Client: The target is a hemerythrin domain-containing protein from Micrococcales: MYLEEEFLFPPIREAGLLMPVMVMIREHGALWQLMDALTELLDENDPADVDDELLSTCRALLDQLDQHNSKEEPIIYPHADADLDEQAAAHLVDFLESGRTPAGWVCEAAR

The starting minibinder is: MRRRPRSPRSSISSLIRRVRRRRRRDARGAVFSLYSAFSGDPERVALILAAAEFLAFREFGLI

This is the structural model for those sequences.
Amino acid sequence: MYLEEEFLFPPIREAGLLMPVMVMIREHGALWQLMDALTELLDENDPADVDDELLSTCRALLDQLDQHNSKEEPIIYPHADADLDEQAAAHLVDFLESGRTPAGWVCEAAR
Amino acid sequence: MRRRPRSPRSSISSLIRRVRRRRRRDARGAVFSLYSAFSGDPERVALILAAAEFLAFREFGLI
């Protein structure tokens, strides 16, 4: 999410790919909320006694991730080669080598 | 000239996919170490481990 929203979406939107980026940002928000819910459920559950809410949240997350990634990877990622200038590409490469999501960052649609 | 400067190794989309695959393998190992204590049905344990892998992925910004 951070990679796409910080490094990919701005130049790709500027290049004219508006609707696919808007869909990805919206799906990031839904995924973010599911991931937060999963984190809380993992903290609450006793490893010896797994409840149905934890399992249904896991299934929902995996299903939505699969649908999201099946669109993002073939549609968004090829535009990284086309739409980033040299400086933006260098910054993205530096992030890929050693970067992490900044502490306190939340995806745009979950803010 | 024996190499193309614009070869696949300089492709940003290739690099993103490669780093995601590597981080996913690393996340599987870490998640297994943290959550392998979940007991019960192996199918349920596998489901929890697969989902928790993507929590680690969010940390790297790669989801």
């Amino acid at each position: 999410m951070y990679l796409e929203e910080e490094f990919l979406f701005p130049p790709i939107r500027e290049a004219g790919l508006l609707m696919p980026v808007m869909v990805m940002i919206r799906e990031h928000g839904a995924l973010w909320q599911l991931m937060d819910a999963l984190t809380e459920l993992l903290d609450e559950n006793d490893p010896a006694d797994v409840d149905d809410e934890l399992l249904s949240t896991c299934r929902a997350l995996l299903d939505q991730l699969d649908q999201h990634n099946s669109k993002e990877e073939p549609i968004i990622y090829p535009h990284a080669d086309a739409d980033l200038d040299e400086q933006a590409a260098a910054h993205l490469v530096d992030f890929l080598e050693s970067g992490r999501t900044p502490a306190g960052w939340v995806c745009e649609a979950a803010r | 000239m024996r190499r193309r400067p614009r070869s696949p190794r300089s492709s940003i989309s290739s690099l993103i996919r490669r780093v995601r695959r590597r981080r996913r393998r690393d996340a599987r190992g870490a998640v297994f170490s943290l959550y392998s204590a979940f007991s019960g049905d192996p199918e349920r344990v596998a489901l929890i481990l697969a989902a928790a892998e993507f929590l680690a992925f969010r940390e790297f910004g790669l989801i």

Consultant: Every structure here, and every verdict on whether binding rises, falls or holds, is computed rather than measured.

Client: Would Arg44Phe + Gly61Lys + Ile63Tyr disrupt binding to the target?

Consultant: Yes, severely, the predictions say. Originally, Arg44 touches target Leu55, Gly61 hydrogen-bonds through its backbone to target Met1, Leu3 and Thr101, and Ile63 meets target Met1, Met35 and Leu65. This candidate has no reliable placement. Larger side chains may crowd the binder's tail, but no mutation is isolated.

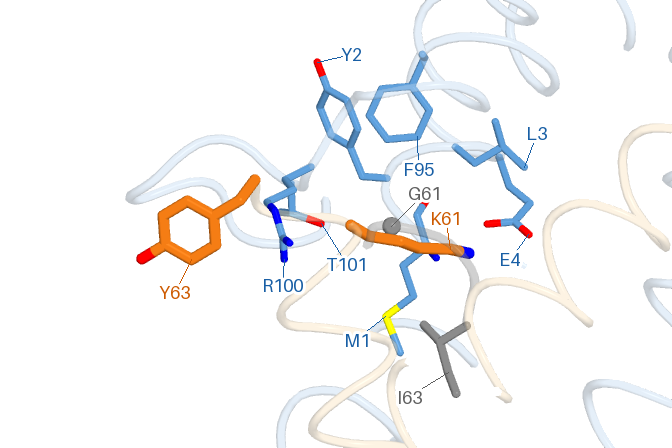
Gly61Lys + Ile63Tyr overlaid on the earlier pose near target Met1, Leu3 and Thr101, with old side chains gray, new ones orange and target residues blue. Throughout, dashed lines are the polar contacts of just the one model drawn; the text goes by what most predictions agree on, which may be fewer bonds.

Client: Does Leu15Phe + Ala51Leu + Ile63Ala weaken binding?

Consultant: Yes, it is predicted to. Phe15 still touches target Val93 and Leu96, but Leu51 trades target Cys58 and Leu62 for Leu42, and Ala63 loses target Met35 and Leu65. The binder shifts, perhaps because position 51 has little room.

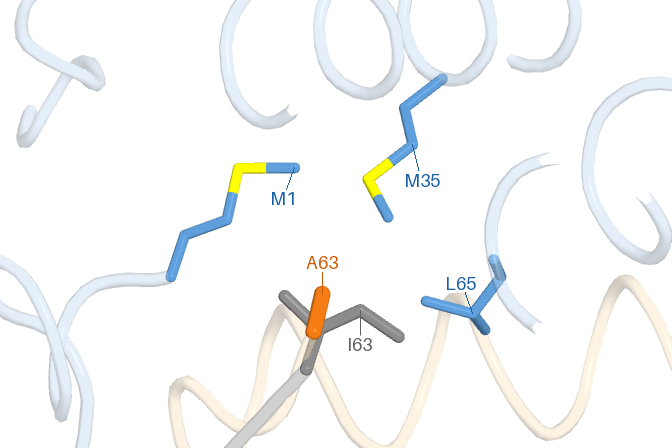
Ile63Ala with target Met1, Met35 and Leu65.

Client: What does Tyr35Trp + Ser39Asp + Ile48Met do to affinity?

Consultant: It lowers predicted affinity. Trp35 adds target Pro47 to its Leu42 contact, but Asp39 loses serine's hydrogen bonds to that proline's backbone. Met48 keeps target Leu54 while releasing Val50 and Leu55. Either loss could matter, and the starting design remains the incumbent.

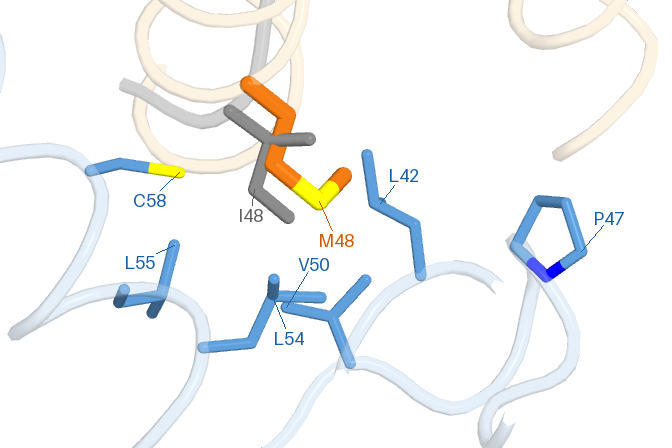
Ile48Met with target Val50, Leu54 and Leu55.

Client: Would Phe54Val disrupt binding?

Consultant: No, it enhances modelled binding and becomes the incumbent. In the binder's second helix, phenylalanine lies against target Leu62 and Leu65. Valine keeps Leu65 and exchanges Leu62 for target Met35 and Leu61. A compact side chain probably settles better into this hydrophobic patch, even though binder Glu59 loses its salt bridge to target Arg100.

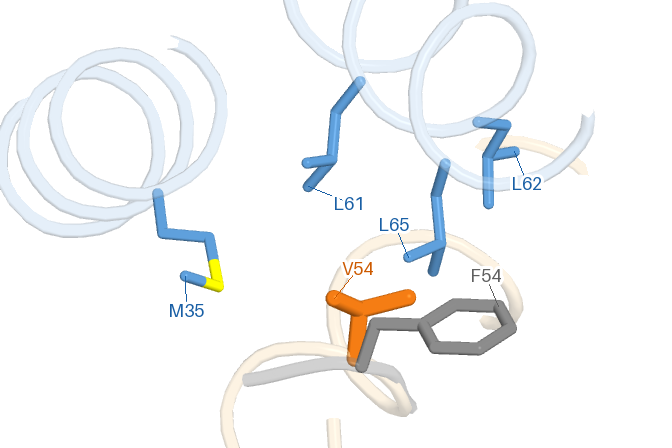
Phe54Val with target Met35, Leu61, Leu62 and Leu65.

Client: Does Ile16Val weaken binding?

Consultant: Yes, by prediction. In the first helix, Ile16 reaches target Leu3, Tyr77, Leu92 and Leu96. Valine, one carbon smaller, misses Leu92, and nearby binder Leu15 loses target Val93. The site appears underfilled.

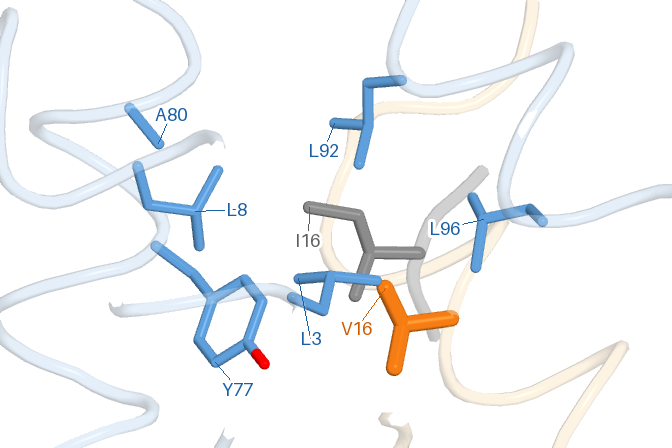
Ile16Val with target Leu3, Tyr77, Leu92 and Leu96.

Client: What does Ser13Leu + Val19Glu + Leu34Lys do to affinity?

Consultant: Computed affinity rises, so these mutations join Val54 in the incumbent. Leu13 gives up serine's hydrogen bonds to target Asp81 and lies against target Glu73 as well as Tyr77. Glu19 still touches target Leu96, while position 34 has no lasting contact either way. Binder Arg17 gains a salt bridge to target Glu73, and binder Arg23 a hydrogen bond to the backbone of target Leu96. The credit can't be divided.

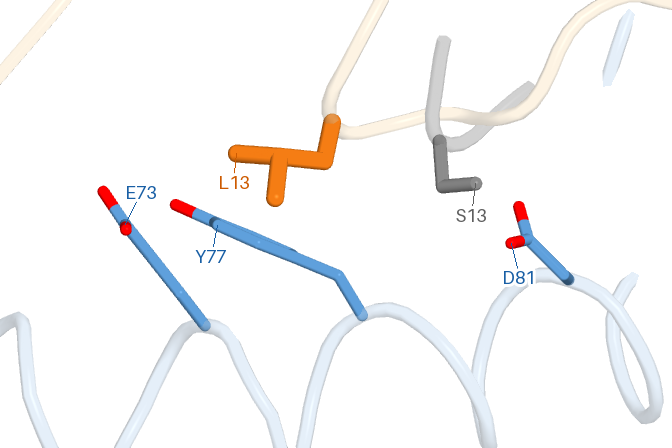
Ser13Leu with target Glu73, Tyr77 and Asp81.

Client: Would Ile12Tyr + Ile16Gln disrupt binding?

Consultant: Yes, predicted binding falls sharply. Ile12 normally nestles among target Leu8, Ala80, Asp81 and Leu92, and Ile16 against target Leu3, Tyr77 and Leu96. With both replaced, no dependable arrangement emerges. Extra bulk and polar groups probably suit this largely oily surface poorly.

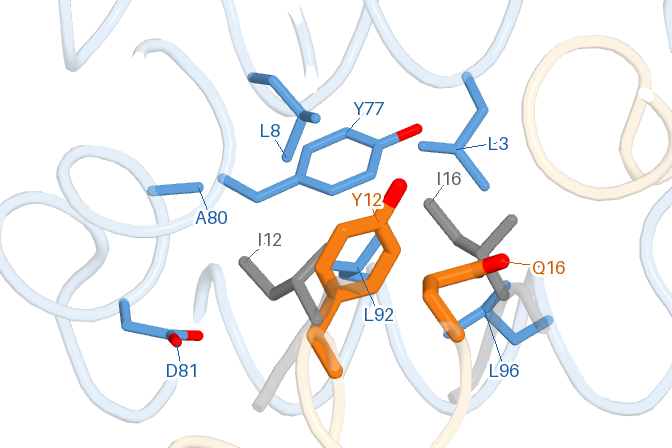
Ile12Tyr + Ile16Gln with target Leu3, Leu8, Tyr77 and Leu92.

Client: Does Leu13Phe + Leu55Met weaken binding?

Consultant: It does in the predictions. Phe13 keeps target Glu73 and Tyr77, and Met55 extends beyond target Met35 and Leu38 to Thr39 and Leu61. However, binder Arg17 loses its salt bridge and binder Phe38 leaves target Leu54. The new side chains may displace other useful contacts.

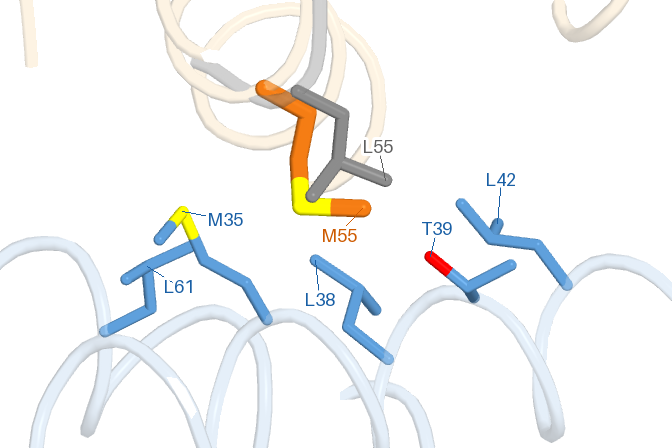
Leu55Met with target Met35, Leu38, Thr39 and Leu61.

Client: What does Ile12Trp do to affinity?

Consultant: Modelled affinity drops. Tryptophan retains isoleucine's partners and adds target Leu84. Further along the helix, though, binder Leu13, Ile16 and Glu19 lose target Glu73, Tyr77 and Leu96, respectively. The large ring may nudge the helix out of place.

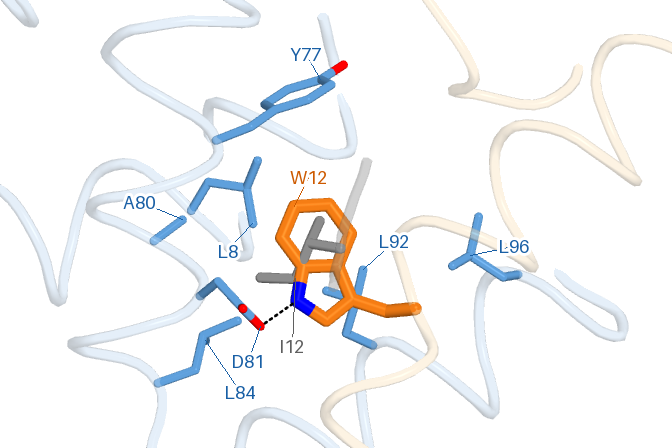
Ile12Trp with target Leu8, Asp81, Leu84 and Leu92.

Client: Would Arg44Glu disrupt binding?

Consultant: Yes, it is expected to weaken it. Both side chains touch target Leu55, and binder Arg20 even gains a salt bridge to target Glu73. The contacts don't explain the decline.

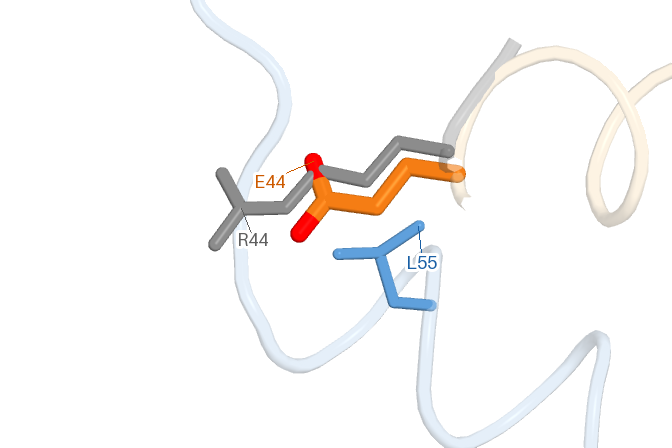
Arg44Glu beside target Leu55.

Client: Does Arg9Pro + Tyr35His weaken binding?

Consultant: No, predicted binding looks unaffected, and the incumbent stays. Pro9, in the binder's opening loop, loses arginine's hydrogen bonds to the backbone of target Asp81 and Leu84. His35 meets target Leu42 as tyrosine does. Those loop bonds seem dispensable, unless histidine compensates.

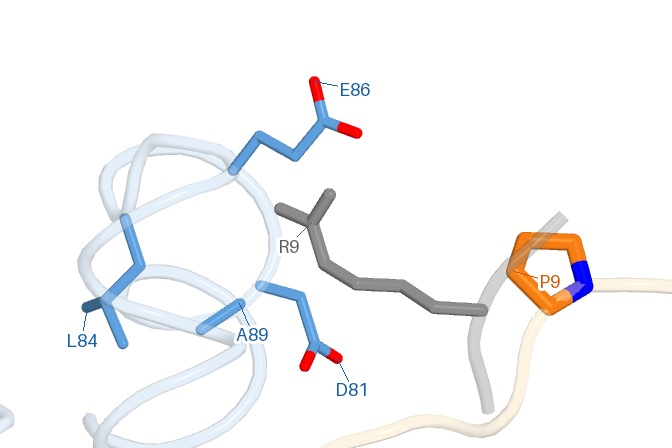
Arg9Pro with target Asp81, Leu84 and Ala89.

Client: What does Leu15Phe + Ala37Asn + Arg58Lys do to affinity?

Consultant: It reduces computed affinity. Phe15 firms up leucine's marginal contact with target Val93 and Leu96, and Asn37 stays beside target Pro47. Lys58 keeps target Trp32, Met35 and Thr101 but lacks arginine's salt bridge to target Asp36. That is a plausible cause, although binder Phe38 also loses target Leu54.

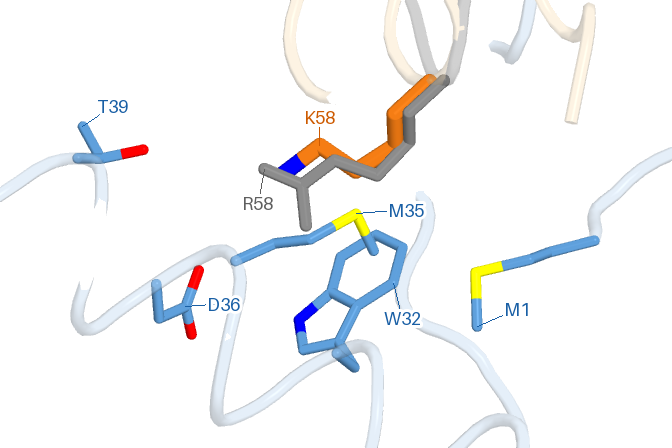
Arg58Lys with target Trp32, Met35 and Asp36.

Client: Would Ile16Leu disrupt binding?

Consultant: No, modelled binding looks undisturbed, and the incumbent keeps isoleucine. Leucine holds target Tyr77 and Leu96 while releasing Leu3. Set beside the valine result, this suggests that hydrophobic volume matters more here than exact branching.

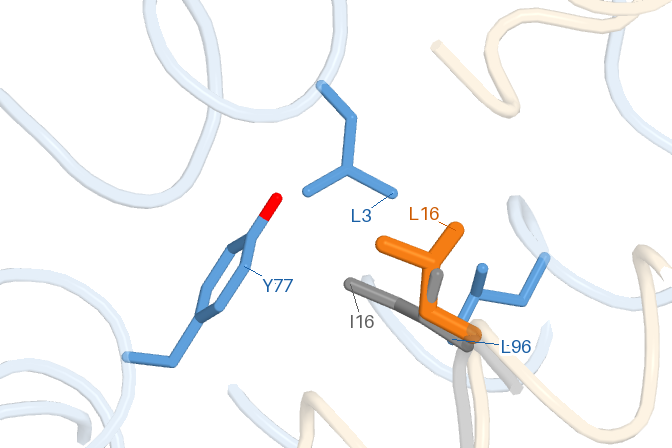
Ile16Leu with target Leu3, Tyr77 and Leu96.

Client: Does Leu13Met + Glu19Tyr + Val54Tyr weaken binding?

Consultant: Yes, a large loss is predicted. Met13 trades target Glu73 for Pro78 and a backbone hydrogen bond to Asp81, and Tyr19 spreads from target Leu96 to Leu3 and Phe95. Tyr54 swaps target Leu61 for Leu62, echoing the original phenylalanine, while binder Ile63 loses its backbone pairing with target Met1. A ring at 54 is suspect, though the other mutations may contribute.

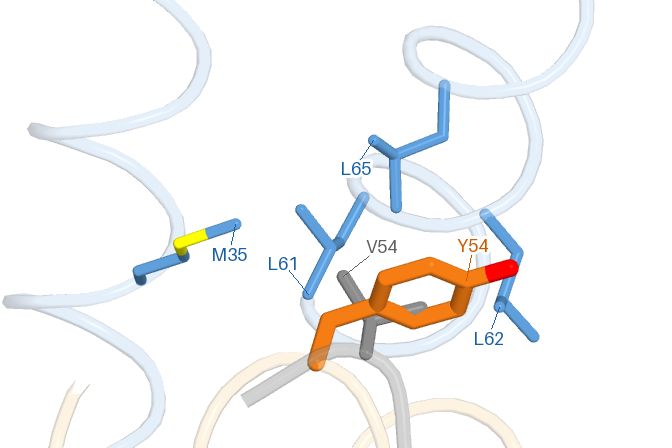
Val54Tyr with target Met35, Leu61, Leu62 and Leu65.

Client: What does Ile63Met do to affinity?

Consultant: Predicted affinity falls. The incumbent's last residue pairs its backbone with target Met1. Methionine preserves that and adds contact with target Met1, Met35 and Leu65, but binder Ile48 loses target Leu54, and binder Arg23 its hydrogen bond. A snugger tail may cost fit elsewhere.

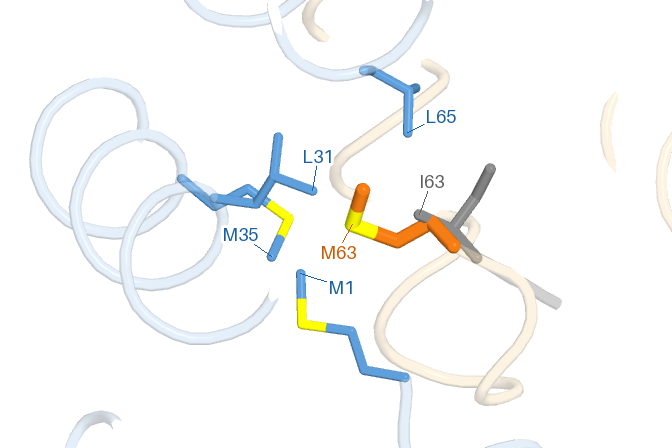
Ile63Met with target Met1, Met35 and Leu65.

Client: Would Ala27Val + Arg44Glu disrupt binding?

Consultant: No, it strengthens predicted binding and becomes the incumbent. Position 27 has no lasting target contact as either residue, and Glu44 touches target Leu55 as arginine does. Since Arg44Glu alone fares worse, Val27 makes the difference in this pairing, but the contacts don't show how.

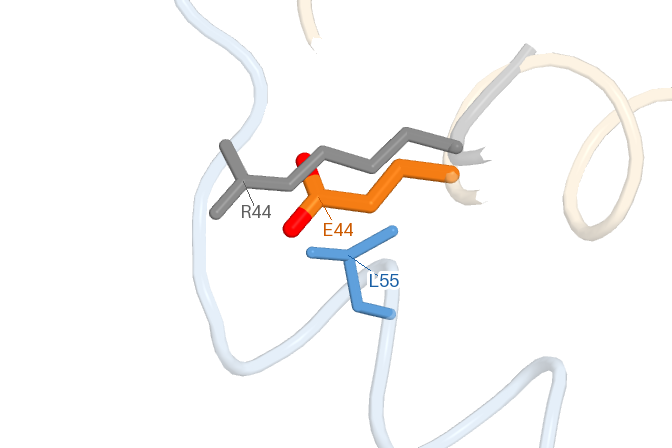
Arg44Glu beside target Leu55, in the candidate that also carries Ala27Val.

Client: Which design comes out best overall?

Consultant: This last one, predicted to bind far better than the start, with a confidently modelled interface. It carries Ser13Leu + Val19Glu + Ala27Val + Leu34Lys + Arg44Glu + Phe54Val: MRRRPRSPRSSILSLIRRERRRRRRDVRGAVFSKYSAFSGDPEEVALILAAAEVLAFREFGLI

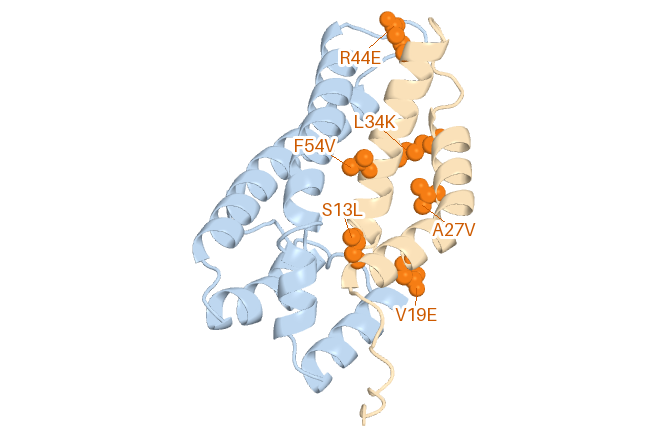
The final complex, with the target pale blue, the binder pale orange and side chains that differ from the start as orange spheres.

Client: So what does this target want from a binder?

Consultant: The predictions favor two helices presenting mostly moderate-sized hydrophobic side chains. On the first, that means isoleucine at 12 against target Leu8 and Leu92, and isoleucine or leucine at 16 against target Tyr77. On the second, it means a compact valine at 54 near target Leu61 and Leu65.

Less directly supported are binder Phe38, Leu47, Ile48, Ala51 and Leu55, which cover the target's hydrophobic surface from Met35 to Leu62, and binder Leu13 beside target Tyr77. Binder Arg17 and Arg58 supply positive partners for target Glu73 and Asp36, while the tail's backbone pairs with target Met1 and Thr101.

The predictions argue against large rings at 12 or 54, shrinking 16, methionine at 63 and Glu44 without Val27. Polar groups at 12 and 16 and extra bulk at 51 or 61 also look risky, though they appear only in combinations. Added local contact often accompanies weaker predicted binding, so each side chain is best judged by how the whole interface fits.